The starting design is a nanobody that sits with all three CDR loops against an AlpA family phage regulatory protein from Pseudomonadota.

Target: MQTAPQSSEQSNSPPIPIKALRIKDVLEKTGLSRTHTYRLIERGDHPKPIQLSERVFLWDEADIDEWLIAKFKEAR

Starting nanobody: EVQLQASGGGLVQPGGSLRLSCAASGITDLIYSMSWYRQAPGKQREVVATIYLFKPTEYQDSVEGRFTISRDMAKNTVYLQMNSLKPEDTAVYFCNAGVMGDEGERYWGQGTQVTVSS

Every structure and binding outcome here is computed, not measured. Residues are numbered sequentially along each chain, without an antibody scheme.

The nanobody's Leu30, Phe54 and Met100 cover a largely hydrophobic patch formed by the target's helical Tyr38 and Ile41 and its strand residue Phe57. Each trial mutates the best design so far, called the parent.

In CDR3, Met100 lies against the target's Tyr38 and Phe57. If we swap in Met100Thr, does the binder hold on any differently? Yes, it is predicted to lose hold. No reliable pose emerges, but threonine may be too short and polar for these rings.

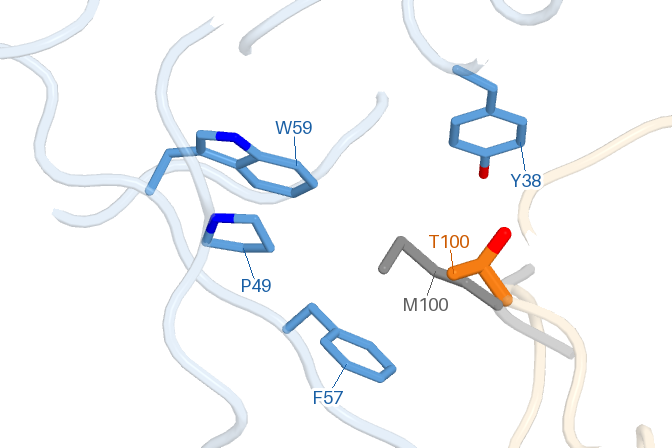
Met100Thr, laid onto the parent's pose, with the old side chain gray, the new one orange and target residues including Tyr38 and Phe57 blue. Here and below, any dashes link polar atoms that lie close in one sampled model; a bond that most other predictions lack is treated as absent in the text.

Asp102 in CDR3 forms a salt bridge with target Arg34. Would Asp102Asn help or hurt? Neither, really, in the prediction, so the parent stays. Asparagine makes no lasting contact, but binder Asp29 takes over the bridge, which may compensate.

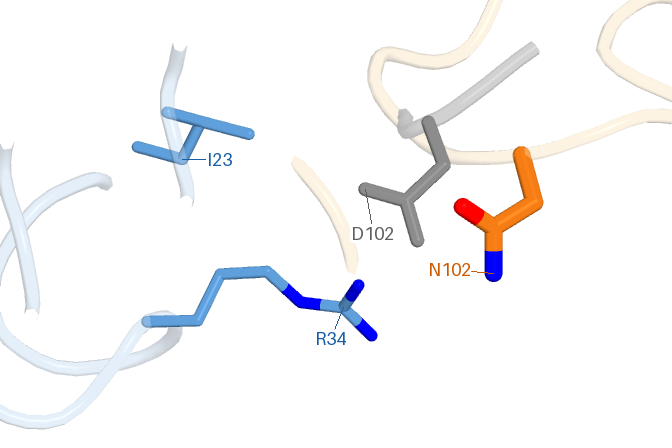
Asp102Asn beside target Ile23 and Arg34.

Asp29 in CDR1 rests on target Tyr38, while Ser33 (CDR1) and Thr57 (CDR2) have no consistent partner. How do Asp29Phe, Ser33Ala and Thr57Pro rate together? Neutral, most likely, for computed binding. The pose is too uncertain to say why, and none is kept.

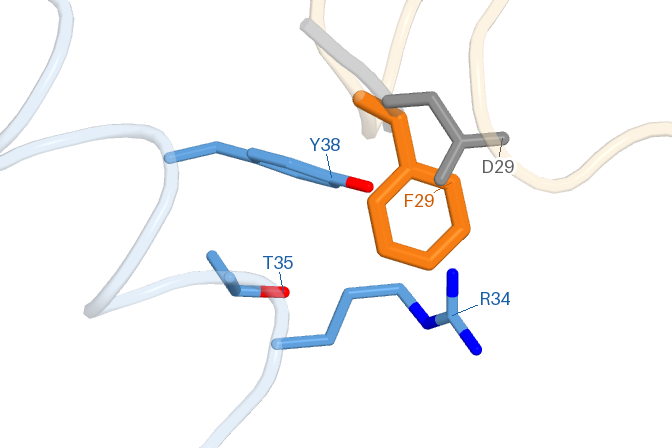
Asp29Phe with target Arg34, Thr35 and Tyr38.

Binder Asp29 and Met100 share target Tyr38, while Lys55 in CDR2 makes no regular contact. Should we expect Asp29Phe, Lys55Gly and Met100Ile to boost binding? No, expect a decline. With three mutations and no dependable pose, the blame cannot be assigned.

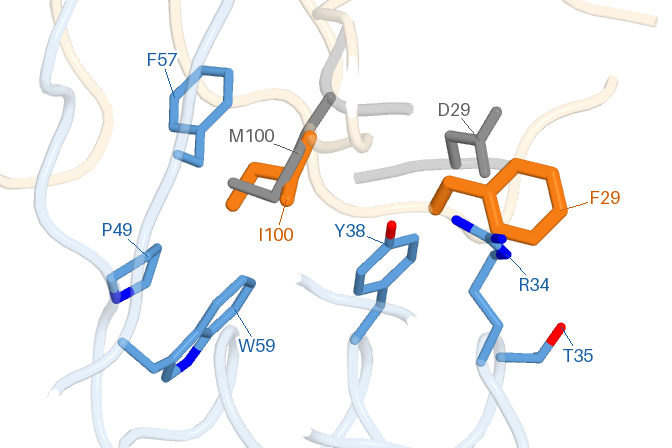
Met100Ile and Asp29Phe near target Arg34, Tyr38 and Phe57.

If Asp29Glu alone lengthens the side chain resting on target Tyr38, does the grip change? Not really; it is modelled as about the same. Glutamate keeps the packing and adds a hydrogen bond to Tyr38, perhaps worth little in competition with water. The parent stays.

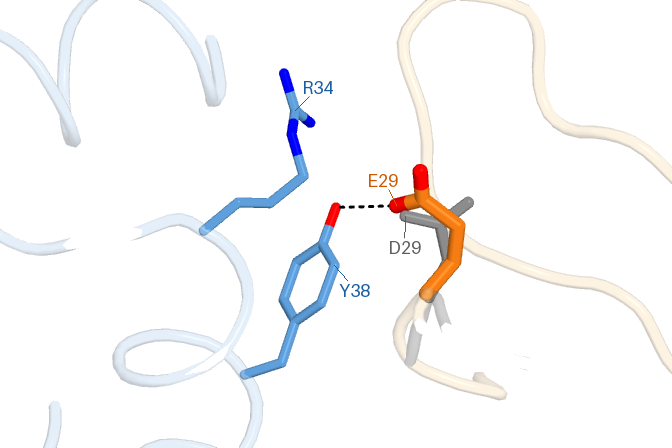
Asp29Glu beside target Arg34 and Tyr38.

In CDR1, Leu30 touches target Tyr38, Ile41 and Glu42, while Tyr32 meets target Phe57 and hydrogen-bonds to the Glu54 backbone. Gly104 in CDR3 grazes target Arg55. Would Leu30Arg, Tyr32Arg and Gly104Glu help or hurt? Hurt, the prediction says. The pose is unresolved, though two new charges beside a hydrophobic patch are a plausible cause.

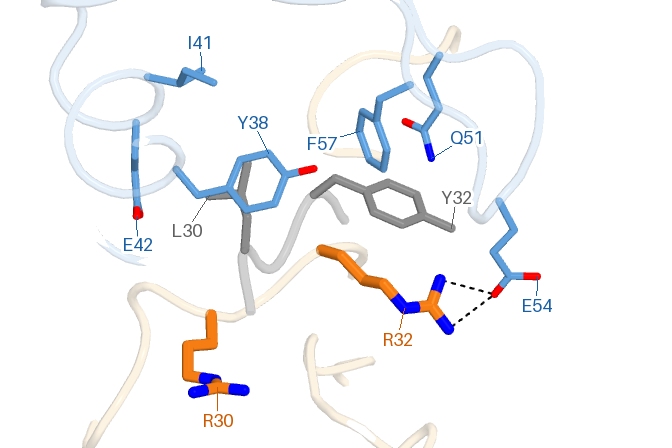
Tyr32Arg and Leu30Arg among target Tyr38, Ile41, Glu42, Glu54 and Phe57.

How does Asp29Asn, which removes the charge beside target Tyr38, rate for predicted binding? Neutral, most likely, and it is not kept. Asparagine still leans on the ring, suggesting that this contact does not need an acid.

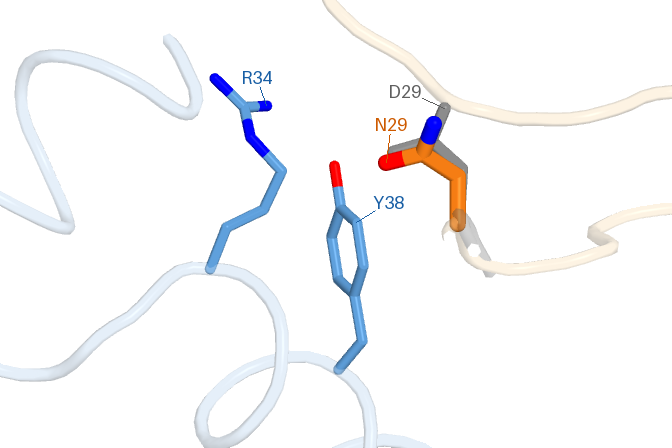
Asp29Asn with target Arg34 and Tyr38.

Back in CDR3, Met100 covers target Tyr38 and Phe57, Asp102 pairs with target Arg34, and Gly104 skims target Arg55. Should we expect Met100Leu, Asp102Pro and Gly104Tyr to boost binding? Yes, a boost is predicted, and this becomes the parent.

Leu100 keeps both ring contacts, and its backbone and that of binder Gly101 hydrogen-bond to target Tyr38. Pro102 rests against target Arg34, whose salt bridge passes to binder Asp29. Tyr104 spreads over target Glu54, Arg55 and Phe57, with a backbone hydrogen bond to Arg55. The broader coverage may explain the gain, but no single mutation can claim it.

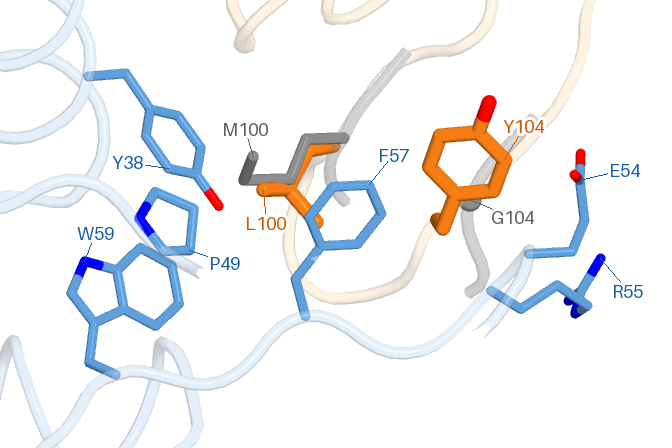
Met100Leu and Gly104Tyr with target Tyr38, Glu54, Arg55 and Phe57.

Binder Tyr32 now touches just Phe57 on the target. If we swap in Tyr32Asn, does the hold change? Not really, by the computation, so tyrosine stays. Asparagine preserves the contact and binder Phe54 also reaches Phe57, possibly offsetting the loss of binder Gly101's hydrogen bond.

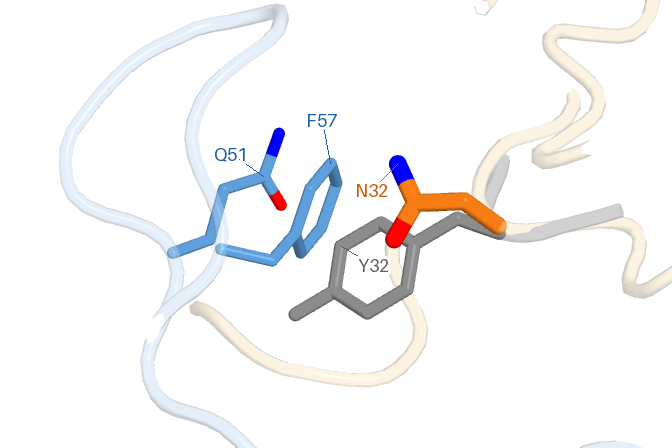
Tyr32Asn near target Gln51 and Phe57.

Binder Leu100 nestles against target Tyr38 and Phe57. Would Leu100Phe help or hurt? It is predicted to hurt. The variant cannot be placed with confidence, but a rigid ring may be too bulky where leucine and methionine fit.

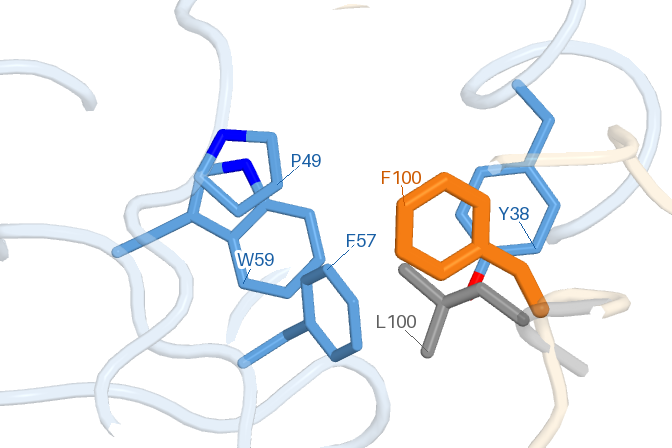
Leu100Phe, laid onto the parent's pose, with target Tyr38, Pro49, Phe57 and Trp59.

Arg106 in CDR3 forms a salt bridge with target Glu54. How does Arg106Pro rate? Harmful, most likely, to modelled binding. There is no trustworthy pose, but proline cannot supply the charge and may also distort the loop.

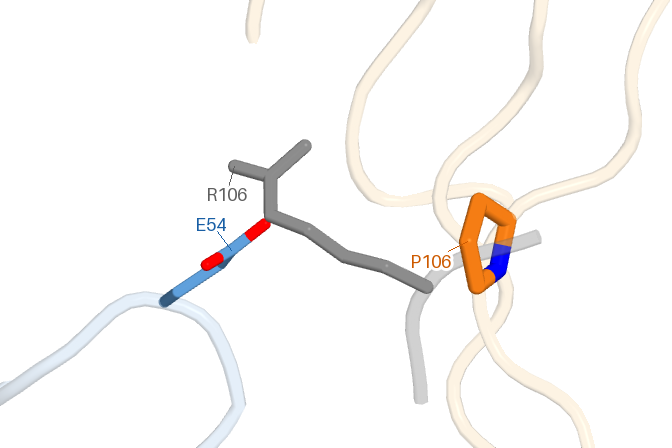
Arg106Pro beside target Glu54.

Binder Tyr32 still leans on target Phe57. Should we expect Tyr32Ser to boost binding? Yes, a gain is predicted, and serine is carried forward.

Ser32 keeps that contact, hydrogen-bonds to the backbone of target Glu54, and uses its own backbone to bond with target Gln51. In CDR2, Tyr52 and Leu53 also engage Gln51, and binder Leu30 reaches target Phe57. The binder gives up Asp29's salt bridge and two CDR3 contacts with target Tyr38. A small side chain may let the loops settle closer to the target's strand, which the larger asparagine apparently does not.

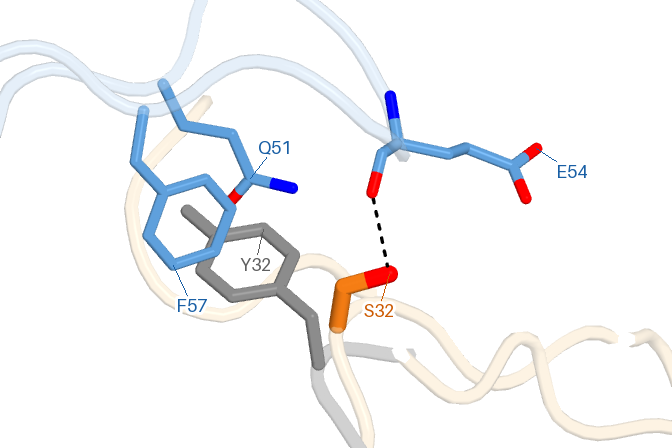
Tyr32Ser with target Gln51, Glu54 and Phe57.

Binder Leu30 now spans target Tyr38, Glu42 and Phe57. If we swap in Leu30Gly, does the binder hold on differently? Yes, its predicted hold falls sharply. Glycine only brushes Tyr38, and new contacts from binder Asp29 and Ser32 seem unable to replace the missing hydrophobic bulk.

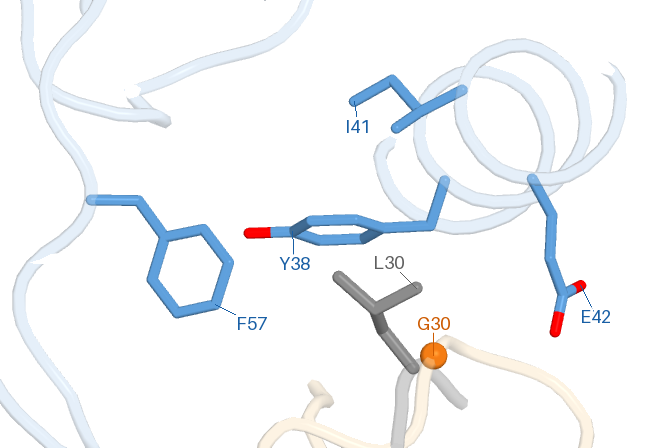
Leu30Gly among target Tyr38, Ile41, Glu42 and Phe57.

In this parent, Leu100 lies against target Arg55 and Phe57. Would Leu100Asp help or hurt? Hurt badly, according to the prediction. Aspartate gains a salt bridge and backbone hydrogen bond with target Arg34, plus a hydrogen bond to Tyr38. It abandons leucine's packing, however, which probably matters more than all of these.

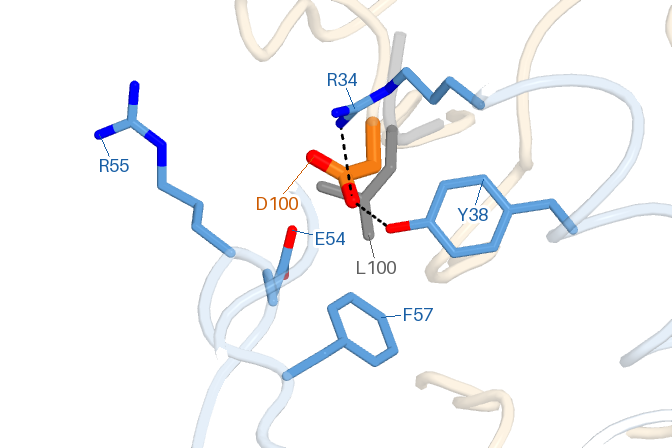
Leu100Asp with target Arg34, Tyr38, Arg55 and Phe57.

How does Leu100Thr rate as a change to that same contact with target Arg55 and Phe57? Very harmful, most likely, to computed binding. Threonine makes only glancing contact with target Arg34, Tyr38, Glu54 and Phe57, again suggesting a need for a longer, nonpolar side chain.

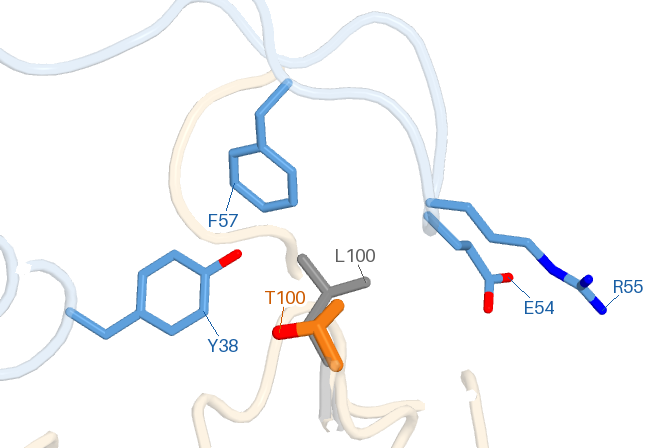
Leu100Thr near target Tyr38, Glu54, Arg55 and Phe57.

Phe54 in CDR2 sits among target Ile41, Lys48, Pro49 and Phe57, its backbone bonded to Gln51. Should we expect Phe54Val to boost binding? No, expect a steep decline. Valine reaches only Lys48 and Pro49. Binder Ser32 loses its hydrogen bonds and Tyr52 its packing, although Asp29 regains its salt bridge. The large ring probably anchors the neighboring contacts too.

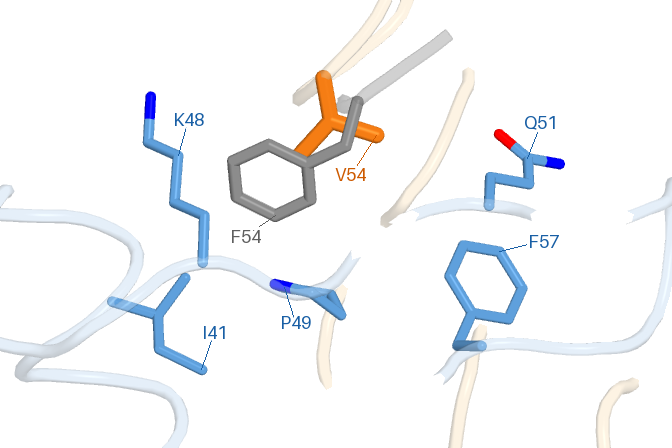
Phe54Val among target Ile41, Lys48, Pro49, Gln51 and Phe57.

Gly98 in CDR3 has no stable contact with the target. If we swap in Gly98Phe, does the binder hold on differently? Yes, it is predicted to hold on better, and the mutation is kept. The ring lies against target Glu54 and Arg55, taking over some contacts from binder Leu100 and Tyr104, while Ser32 adds a hydrogen bond to target Gln51. Charged side chains have nonpolar stems, which likely offer the ring a surface to cover.

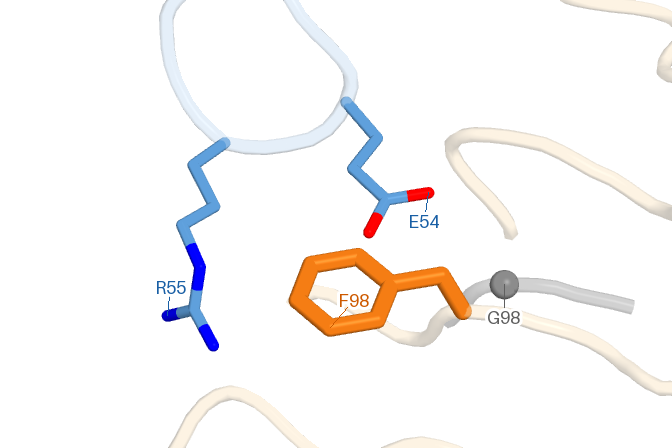
Gly98Phe beside target Glu54 and Arg55.

That variant is the best overall, with predicted binding far better than the start and a moderately confident interface. It carries Tyr32Ser, Gly98Phe, Met100Leu, Asp102Pro and Gly104Tyr.

Final nanobody: EVQLQASGGGLVQPGGSLRLSCAASGITDLISSMSWYRQAPGKQREVVATIYLFKPTEYQDSVEGRFTISRDMAKNTVYLQMNSLKPEDTAVYFCNAFVLGPEYERYWGQGTQVTVSS

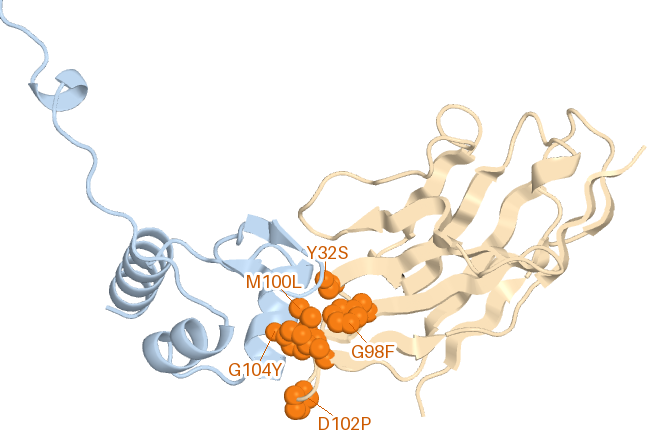
The final complex, with the target pale blue, the binder pale orange and side chains that differ from the start as orange spheres.

For this target, the predictions favor hydrophobic cover over Tyr38, Ile41 and Phe57, supplied by leucines at binder positions 30 and 100 and phenylalanine at 54. They also favor a small serine at binder position 32, hydrogen-bonding with the target's Gln51 and Glu54. The target's Glu54–Arg55 loop suits aromatic rings at binder positions 98 and 104, though the latter is only tested alongside other mutations, and an arginine at 106.

Binder position 29 accepts aspartate, glutamate or asparagine with little predicted effect. The changes to avoid are shrinking 30 or 54, putting proline at 106, and making 100 polar, charged or aromatic. Extra hydrogen bonds and salt bridges appear to be a poor trade here when they cost hydrophobic packing.